Scientist: The target is a DUF3489 domain-containing protein from Henriciella: MIASVTRLKENPMAKVTKTQSKKKPFTKREQLIQLLGREKGVTVNEVSEALDWLPHTVRAALTRVRAGERKLEKLPPADGERCARYRLEKA

The starting antibody Fv is: VH: QVQLQQSGPRLVRPSQTLSLTCAISGDSIYNPLFSWSWIRQSPSRGLEWLGRTRYGSSWRDDYAVSVKSRITVNPDTSRNQFTLQLNSVTPEDTALYYCARLPLFSKLDDSDQDYWGQGTLVTVSS VL: QSALTQPASVSGSPGQSITISCTGTSSYPLNSHFLSWYQQHPDKAPKVLLYEVSKRPSGVSSRFSGSKSGNTASLTISGLQAEDQADYHCSSRVSSKNFVFGGGTKLTVL

Predicted structure:
């Protein structure tokens, strides 16, 4: 059996590749942070749709963001929606 | 400030492929908040959304049923552009074509603002 | 044959109020969450005027208001001004993936 090393993509790539080029795709963590930058936040389902993640993957990622340096705000549902919205505090 | 600049031929013969390009400045084609769409407008049909591409975990495309068999929207990531290809055109494809950055979600937020290109009038005629 | 039905034209005099209707179909029922109105001046791209039936983006005059009753939406322009002369389009989505538009309404200010 050939041993293989499977790695989840590391999110610090934005800092390491801090060039003016937009040729590389954003990492999954960078994409999540962009979505969390929406002024009115995002729901779990909106993130799931945008990134093609399962809802539990979204929730796990939000837990990791919550453990980071910037505060993850939980906002009340918008406009008669049932679900909370999440937004990163301004850096 | 986001700007979309269109280019491409304005006259296409029937049965040929219509090809247009939309260059993006002030944003990345990888922005997950938006999709990159083509819309056309004619006196007989008004505004008609044709299709889009967007980047999630990979590139995702969605096309209007009316053109799905003939349309391709492709990202050109090295140039931060996206293109429309519409195959087998007829005179009914004569229209003013717009590219647009449209919000992926509802338009609830100033950061969700759409931007449209300047428009390209394409005539399909022999 | 547009997915949503609008009158082809409406007219009004300065200072009056006018209303433009937009009616969905069984194939394209109106959805309040995705219901928008666009204003389009000649030789310009459409610009969002209202979203979610009645919400105004920053910079849009309160003279523009919207409502929906059943499967018919209405755009109302009060205090009509010459610069309001334009085409007006409603739009909706059947799903998160399908944008549809009305046929457009030409507003003439007399």
């Amino acid at each position: 059996m050939i041993a293989s090393v499977t790695r989840l993509k590391e999110n610090p790539m934005a800092k390491v590749t801090k060039t003016q080029s937009k040729k590389k795709p954003f990492t999954k963590r960078e994409q999540l942070i962009q979505l969390l930058g929406r002024e009115k936040g995002v729901t779990v389902n909106e993130v799931s749709e945008a990134l093609d993640w399962l809802p539990h993957t979204v929730r796990a990622a939000l837990t990791r963001v919550r453990a980071g340096e910037r505060k993850l705000e939980k906002l009340p549902p918008a406009d008669g929606e049932r679900c909370a919205r999440y937004r990163l505090e301004k850096a | 400030q986001v700007q979309l600049q269109q280019s491409g031929p304005r006259l296409v013969r029937p049965s040929q492929t219509l090809s247009l390009t939309c260059a993006i400045s002030g944003d990345s084609i990888y922005n997950p908040l938006f999709s990159w769409s083509w819309i056309r407008q004619s006196p007989s049909r008004g505004l008609e959304w044709l299709g889009r591409t967007r980047y999630g975990s990979s590139w995702r495309d969605d096309y209007a049923v009316s053109v799905k068999s003939r349309i391709t929207v492709n990202p050109d990531t090295s140039r931060n552009q996206f293109t429309l290809q519409l195959n087998s055109v007829t005179p009914e494809d004569t229209a003013l074509y717009y590219c647009a950055r449209l919000p992926l979600f509802s338009k609830l937020d100033d950061s969700d603002q759409d931007y449209w290109g300047q428009g390209t009038l394409v005539t399909v005629s022999s | 044959q547009s997915a949503l039905t609008q009158p082809a034209s409406v007219s009004g005099s300065p200072g009056q109020s006018i209303t433009i209707s937009c009616t969905g179909t069984s194939s394209y029922p109106l959805n309040s969450h995705f219901l928008s109105w666009y204003q389009q001046h000649p030789d310009k791209a459409p610009k969002v005027l209202l979203y979610e039936v009645s919400k105004r983006p920053s910079g849009v005059s309160s003279r523009f208001s919207g409502s929906k009753s059943g499967n018919t939406a209405s755009l109302t322009i009060s205090g009509l001004q010459a610069e309001d002369q334009a085409d007006y389009h409603c739009s909706s989505r059947v799903s998160s993936k399908n944008f549809v538009f009305g046929g457009g309404t030409k507003l003439t200010v007399l």

All structures and binding outcomes here are computational predictions, and none has been measured.

With sequential numbering, H: and L: for the antibody chains and no prefix for the target, what does H:R54→H/H:G56→L do?

Colleague: H:R54 forms a salt bridge with D52 and hydrogen-bonds to the E49 and A50 backbones, while the H:G56 backbone bonds to Q31. Predicted affinity falls sharply, and no reliable binding arrangement emerges. Losing arginine's reach and charge, crowding the glycine site, or both could be responsible.

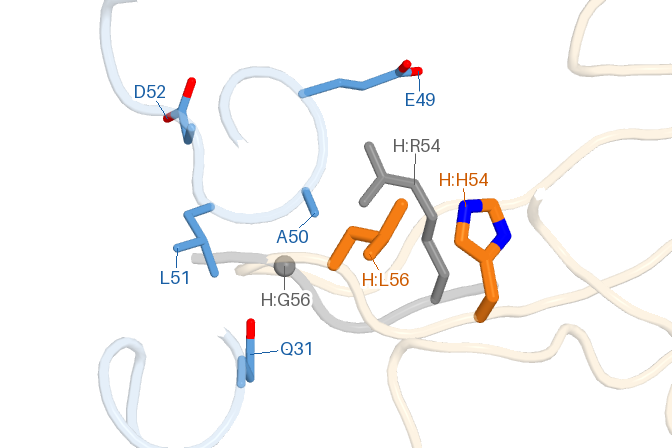
H:R54→H/H:G56→L near Q31 and E49 to D52, with old side chains gray, new ones orange and target residues blue. Here and below, any dashes link polar atoms that lie close in one sampled model; some don't hold up in repeat predictions, and the text doesn't count them.

Scientist: What about H:Y30→F/L:S96→D?

Colleague: H:Y30 lies against K24, P25 and F26, and L:S96 hydrogen-bonds to E49. The prediction hardly moves, so the parent sequence stays. Phenylalanine keeps the packing, while aspartate makes no lasting contact. Neither the tyrosine hydroxyl nor the serine bond seems essential.

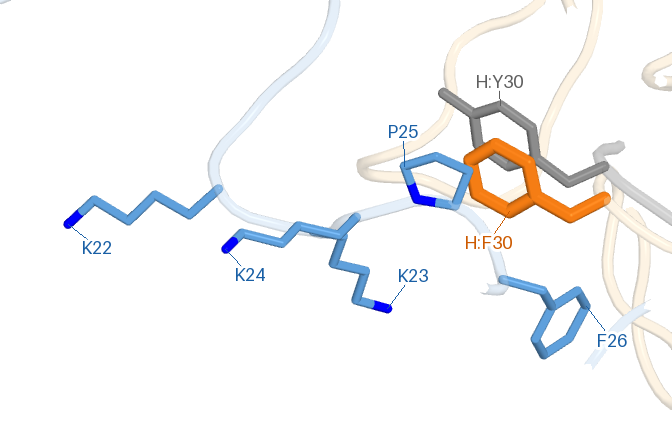
H:Y30→F beside target residues K22 to F26.

Scientist: And H:D112→S, in CDR-H3?

Colleague: The aspartate forms a salt bridge with R38. The predicted effect is neutral, and the substitution is dropped. Serine loses the contact, but the H:K107 backbone gains a hydrogen bond to R38, which may compensate.

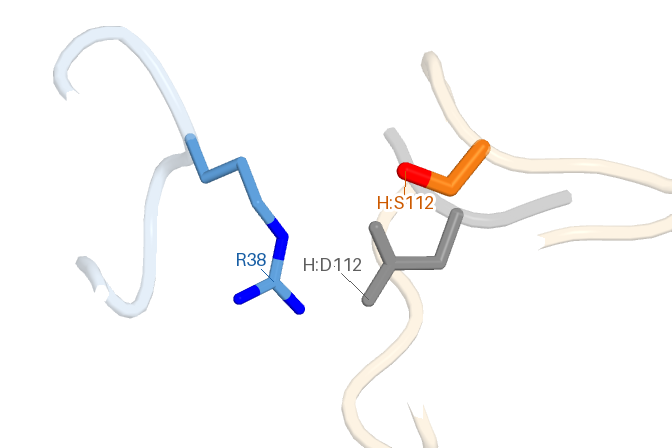
H:D112→S beside target R38.

Scientist: How does H:F105→N fare?

Colleague: The ring rests on L35, R38, E46 and A50. This variant comes out behind in the prediction. The binder shifts, with asparagine touching E46 and hydrogen-bonding to E49. A polar side chain probably replaces the nonpolar packing poorly.

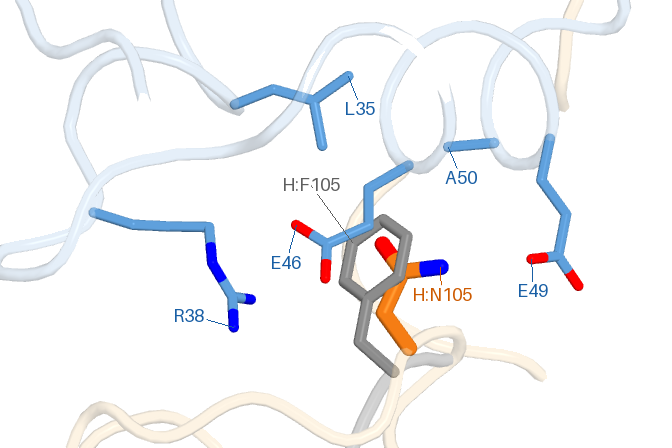
H:F105→N among target L35, R38, E46, E49 and A50.

Scientist: What happens with H:Y30→M?

Colleague: This replaces the CDR-H1 ring covering K24, P25 and F26. The variant is expected to be a much weaker binder, and it cannot be placed with confidence. Since phenylalanine is tolerated, this target loop likely favors a flat aromatic face over a flexible chain.

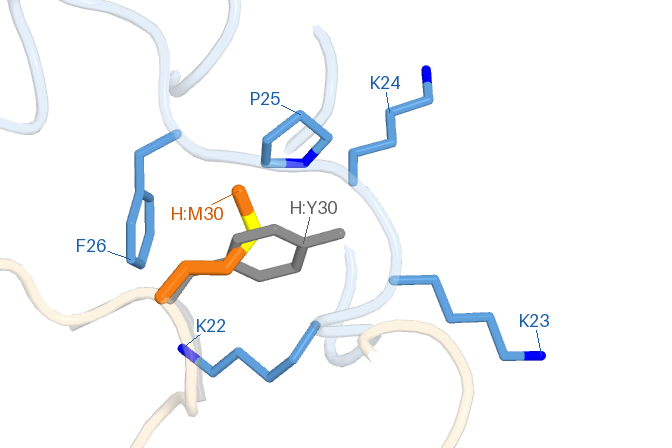
H:Y30→M, overlaid on the parent pose, beside target K22 to F26.

Scientist: And the pair H:R60→H/H:F105→A?

Colleague: H:R60 makes a salt bridge to D52, and H:F105 covers L35, R38, E46 and A50. The modelled interface deteriorates greatly, leaving no dependable pose. Lost charge pairing and lost nonpolar bulk are both plausible causes, which this step cannot separate.

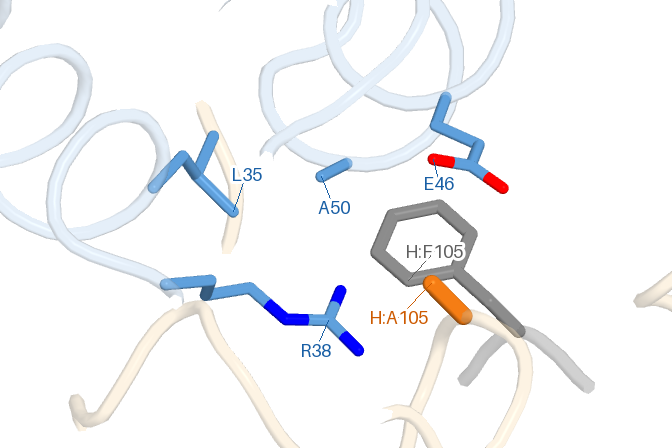
H:F105→A among target L35, R38, E46 and A50.

Scientist: What does H:D112→W/L:K55→F give?

Colleague: H:D112 pairs with R38, whereas L:K55 has no stable target contact. The predicted effect is negative. Tryptophan leans on R38, phenylalanine stays unengaged, and the binder shifts, losing contacts including the H:S57 backbone bond to D52. As serine is tolerated at H:112, bulk is a likelier problem than lost charge, though the light-chain substitution may contribute.

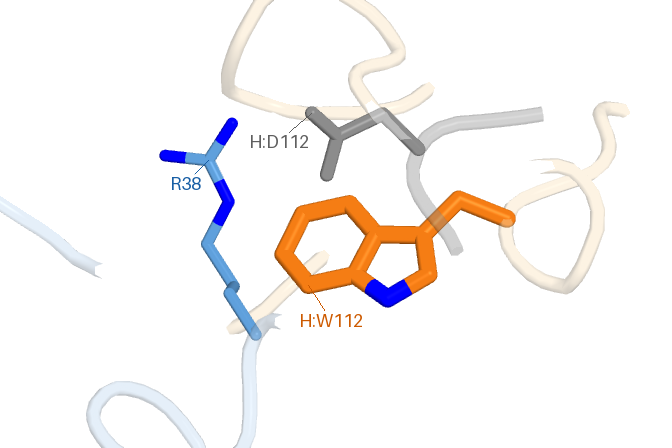
H:D112→W beside target R38.

Scientist: How about H:Y55→E, in CDR-H2?

Colleague: The tyrosine sits against P25. Predicted affinity falls. Glutamate hydrogen-bonds to Q31, and in the shifted pose the H:G56 backbone trades Q31 for K28. These bonds apparently cannot replace an aromatic ring against proline.

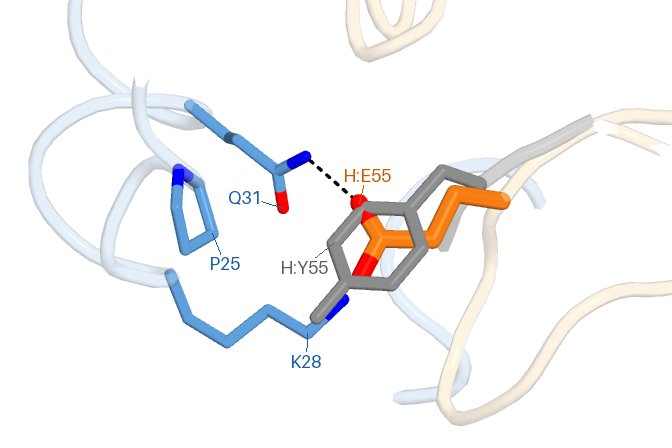
H:Y55→E near target P25, K28 and Q31.

Scientist: What about H:F105→L?

Colleague: Again, the ring contacts L35, R38, E46 and A50. Leucine comes out ahead in the prediction and enters the parent sequence. It touches only R38 and E46, but H:S106 gains a hydrogen bond to E46, and the H:K107 backbone gains one to R38. Leucine may let the loop settle while keeping the nonpolar character that asparagine lacks.

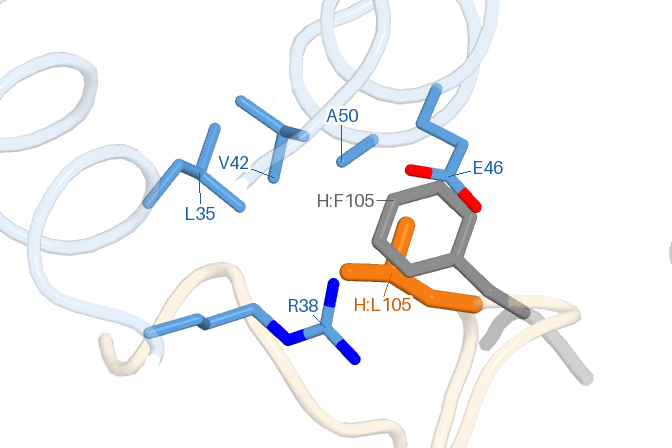
H:F105→L among target L35, R38, V42, E46 and A50.

Scientist: On that background, what does H:P32→V/L:H33→D do?

Colleague: H:P32 now touches Q31 and Q34, having lost L35 in the previous step, and L:H33 has no persistent contact. The modelled interface improves, so both substitutions are kept. Valine regains L35, and the pose adjusts, bringing H:K107 to A78 and the D79 backbone. L:D33 sits near the similarly charged E81, so valine's packing is the more obvious explanation, but neither substitution is tested alone.

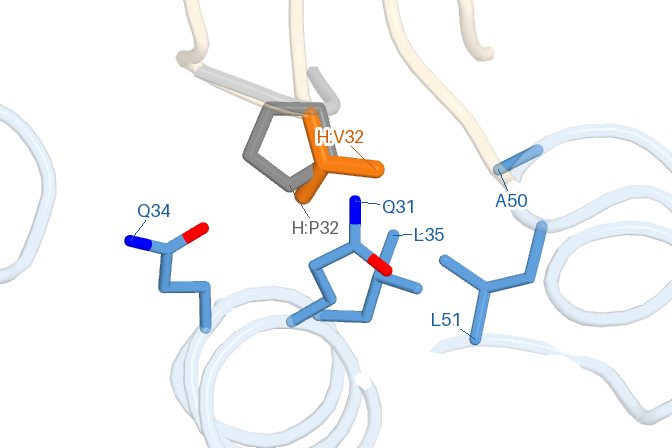
H:P32→V near target Q31, Q34, L35, A50 and L51.

Scientist: And H:G56→R/H:S106→V?

Colleague: The H:G56 backbone bonds to Q31, while H:S106 bonds to E46 and, through its backbone, R38. The predicted effect is strongly negative. Arginine reaches E49 through D52, even forming a salt bridge, but valine only grazes E46 and E49, and H:K107 loses A78 and D79 as the binder moves. Both steps replacing this glycine fare badly, suggesting little room there, although each includes another substitution.

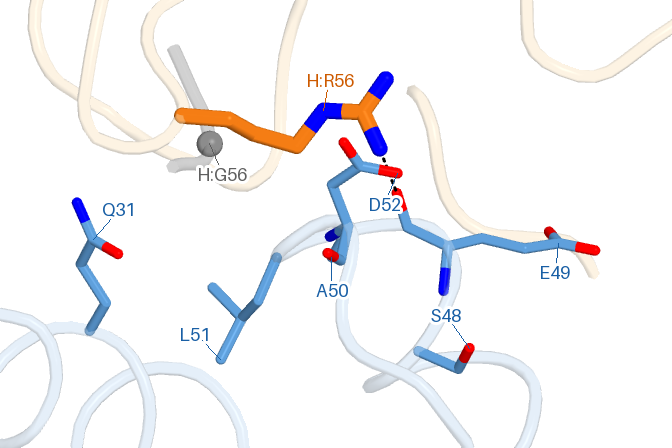
H:G56→R near target Q31 and S48 to D52.

Scientist: What comes of H:L104→F?

Colleague: The leucine rests on A50. Predicted affinity holds level, and leucine stays. The ring adds contact with E49, but the pose shifts and H:R60 stops packing against D52, perhaps an even trade.

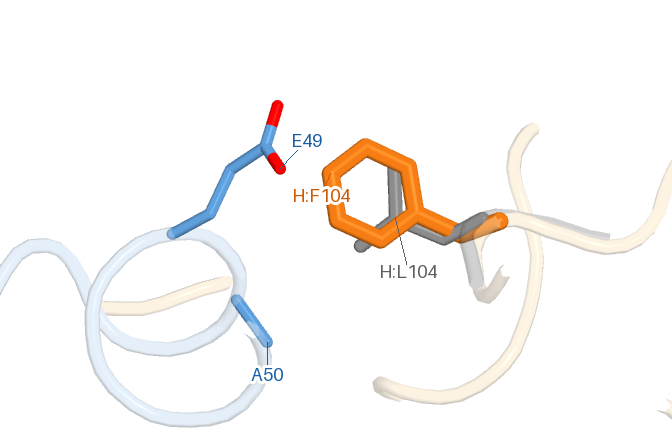
H:L104→F beside target E49 and A50.

Scientist: And H:L104→I/H:Q113→G?

Colleague: H:L104 touches A50, and H:Q113 has no regular target partner. The variant roughly ties with the parent sequence in the prediction and is set aside. Isoleucine still meets A50 despite a shift, and glycine adds no contact. H:104 seems to accept various hydrophobic shapes.

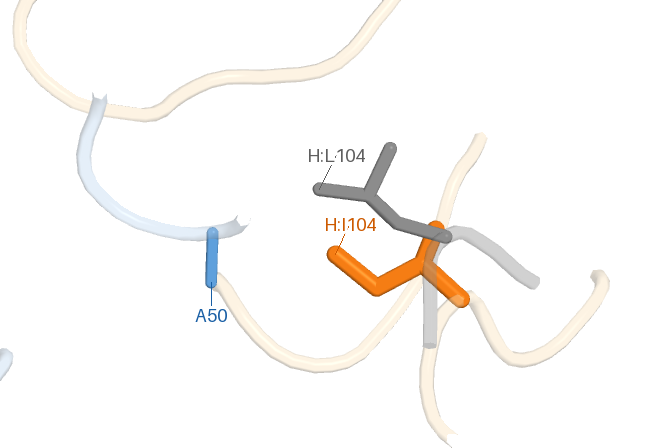
H:L104→I beside target A50.

Scientist: How does H:D112→E turn out?

Colleague: The aspartate still pairs with R38. Predicted affinity rises, and glutamate joins the parent sequence. The salt bridge persists in a shifted pose, where H:N31 hydrogen-bonds to Q34, H:L33 meets Q34 and H:K107 meets K40, although H:K107 and H:D109 lose other contacts. Since removing the bridge earlier has little effect, the gain probably comes from the repositioning that a longer side chain allows.

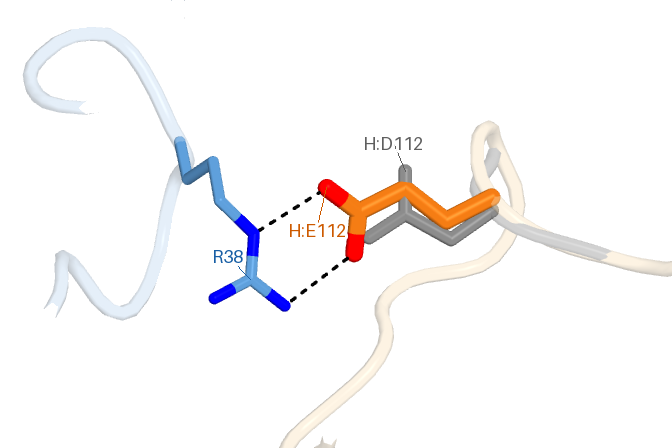
H:D112→E beside target R38, with the earlier binder overlaid on the new pose.

Scientist: What about H:S106→G?

Colleague: Serine bonds to E46 through its hydroxyl and to R38 through its backbone. The modelled interface is about as good as before, so serine remains. Glycine keeps the backbone bond, and after a shift, new bonds from H:K107 and H:D109 to the target backbone may offset the missing hydroxyl.

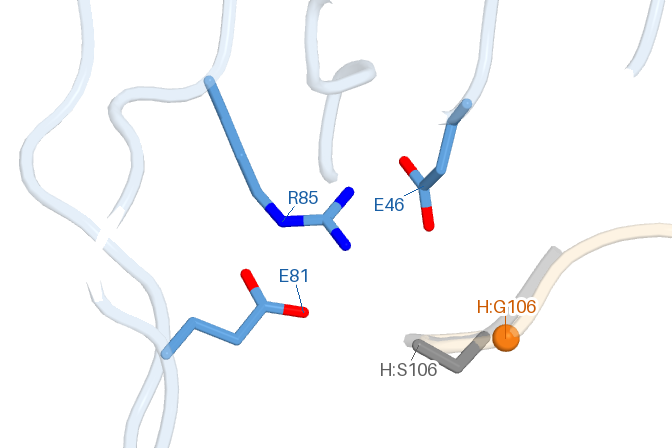
H:S106→G near target E46, E81 and R85.

Scientist: What does H:V32→Y/H:Y55→V do?

Colleague: H:V32 nestles among Q31, Q34, L35 and A50, and H:Y55 lies on P25. This variant comes out far behind in the prediction. The new tyrosine packs and hydrogen-bonds along the Q31 helix, but the binder moves, H:N31 and H:L33 lose contacts there, and H:V55 merely brushes Q31. Excess bulk at H:32, the missing ring at H:55, or both may explain it.

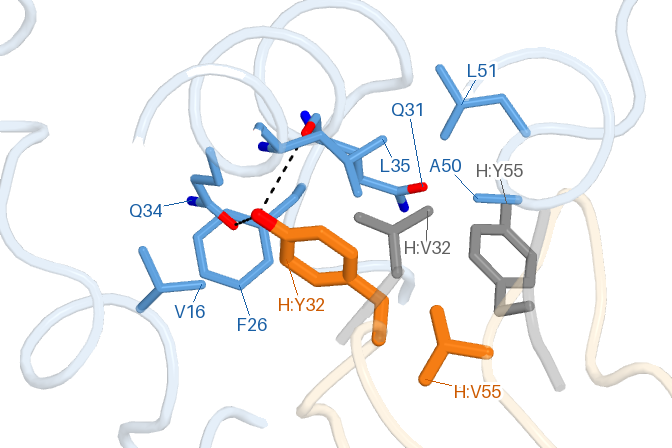
H:V32→Y/H:Y55→V near target F26, Q31, Q34, L35 and A50.

Scientist: And H:R60→K?

Colleague: Arginine both packs against D52 and forms a salt bridge with it. Predicted affinity is essentially unchanged, and arginine is retained. Lysine keeps only the packing, so this bridge appears dispensable, perhaps because H:R54 also pairs with D52.

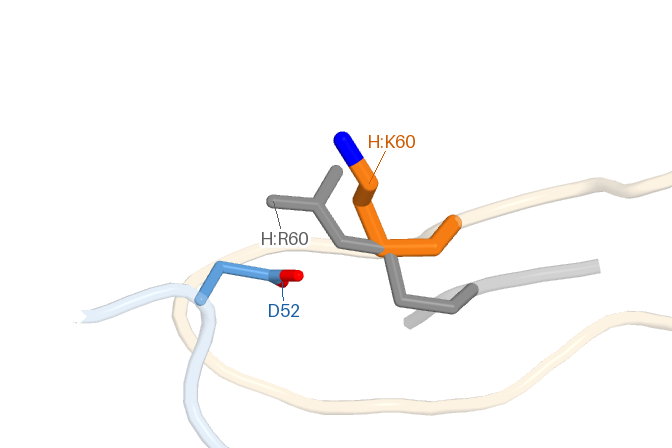
H:R60→K beside target D52.

Scientist: Which design ranks best overall?

Colleague: The one carrying H:P32→V/H:F105→L/H:D112→E/L:H33→D. It has a confidently modelled interface and is expected to be a much stronger binder than the start. Its sequence is: VH: QVQLQQSGPRLVRPSQTLSLTCAISGDSIYNVLFSWSWIRQSPSRGLEWLGRTRYGSSWRDDYAVSVKSRITVNPDTSRNQFTLQLNSVTPEDTALYYCARLPLLSKLDDSEQDYWGQGTLVTVSS VL: QSALTQPASVSGSPGQSITISCTGTSSYPLNSDFLSWYQQHPDKAPKVLLYEVSKRPSGVSSRFSGSKSGNTASLTISGLQAEDQADYHCSSRVSSKNFVFGGGTKLTVL

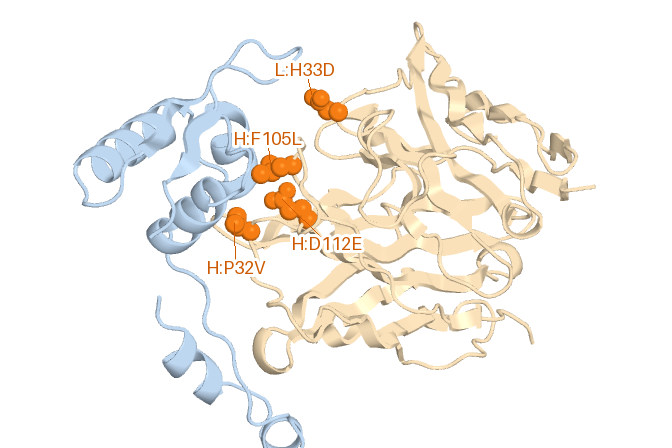
The whole final complex, with the target pale blue, the binder pale orange and side chains differing from the start as orange spheres.

Scientist: So what does this target want from a binder?

Colleague: The predictions favor an interface carried mainly by the heavy chain. Aromatic rings at H:30 and H:55 suit the loop around P25. Compact hydrophobic side chains suit the helices, with valine at H:32 against Q31, Q34, L35 and A50, and leucine at H:105 against E46 and nearby R38. H:104 accepts leucine, isoleucine or phenylalanine over A50. Around this packing, the favored design pairs arginine at H:54 with D52 and glutamate at H:112 with R38, and the H:106 and H:107 backbones also bond to R38. Lysine is tolerated at H:60, as is glycine at H:106.

The predictions disfavor losing either aromatic ring or making H:105 polar. On the less certain evidence of paired substitutions, they also argue against replacing H:R54, shrinking H:105 to alanine, or placing bulky side chains at H:32, H:56 or H:112, even where those add contacts of their own.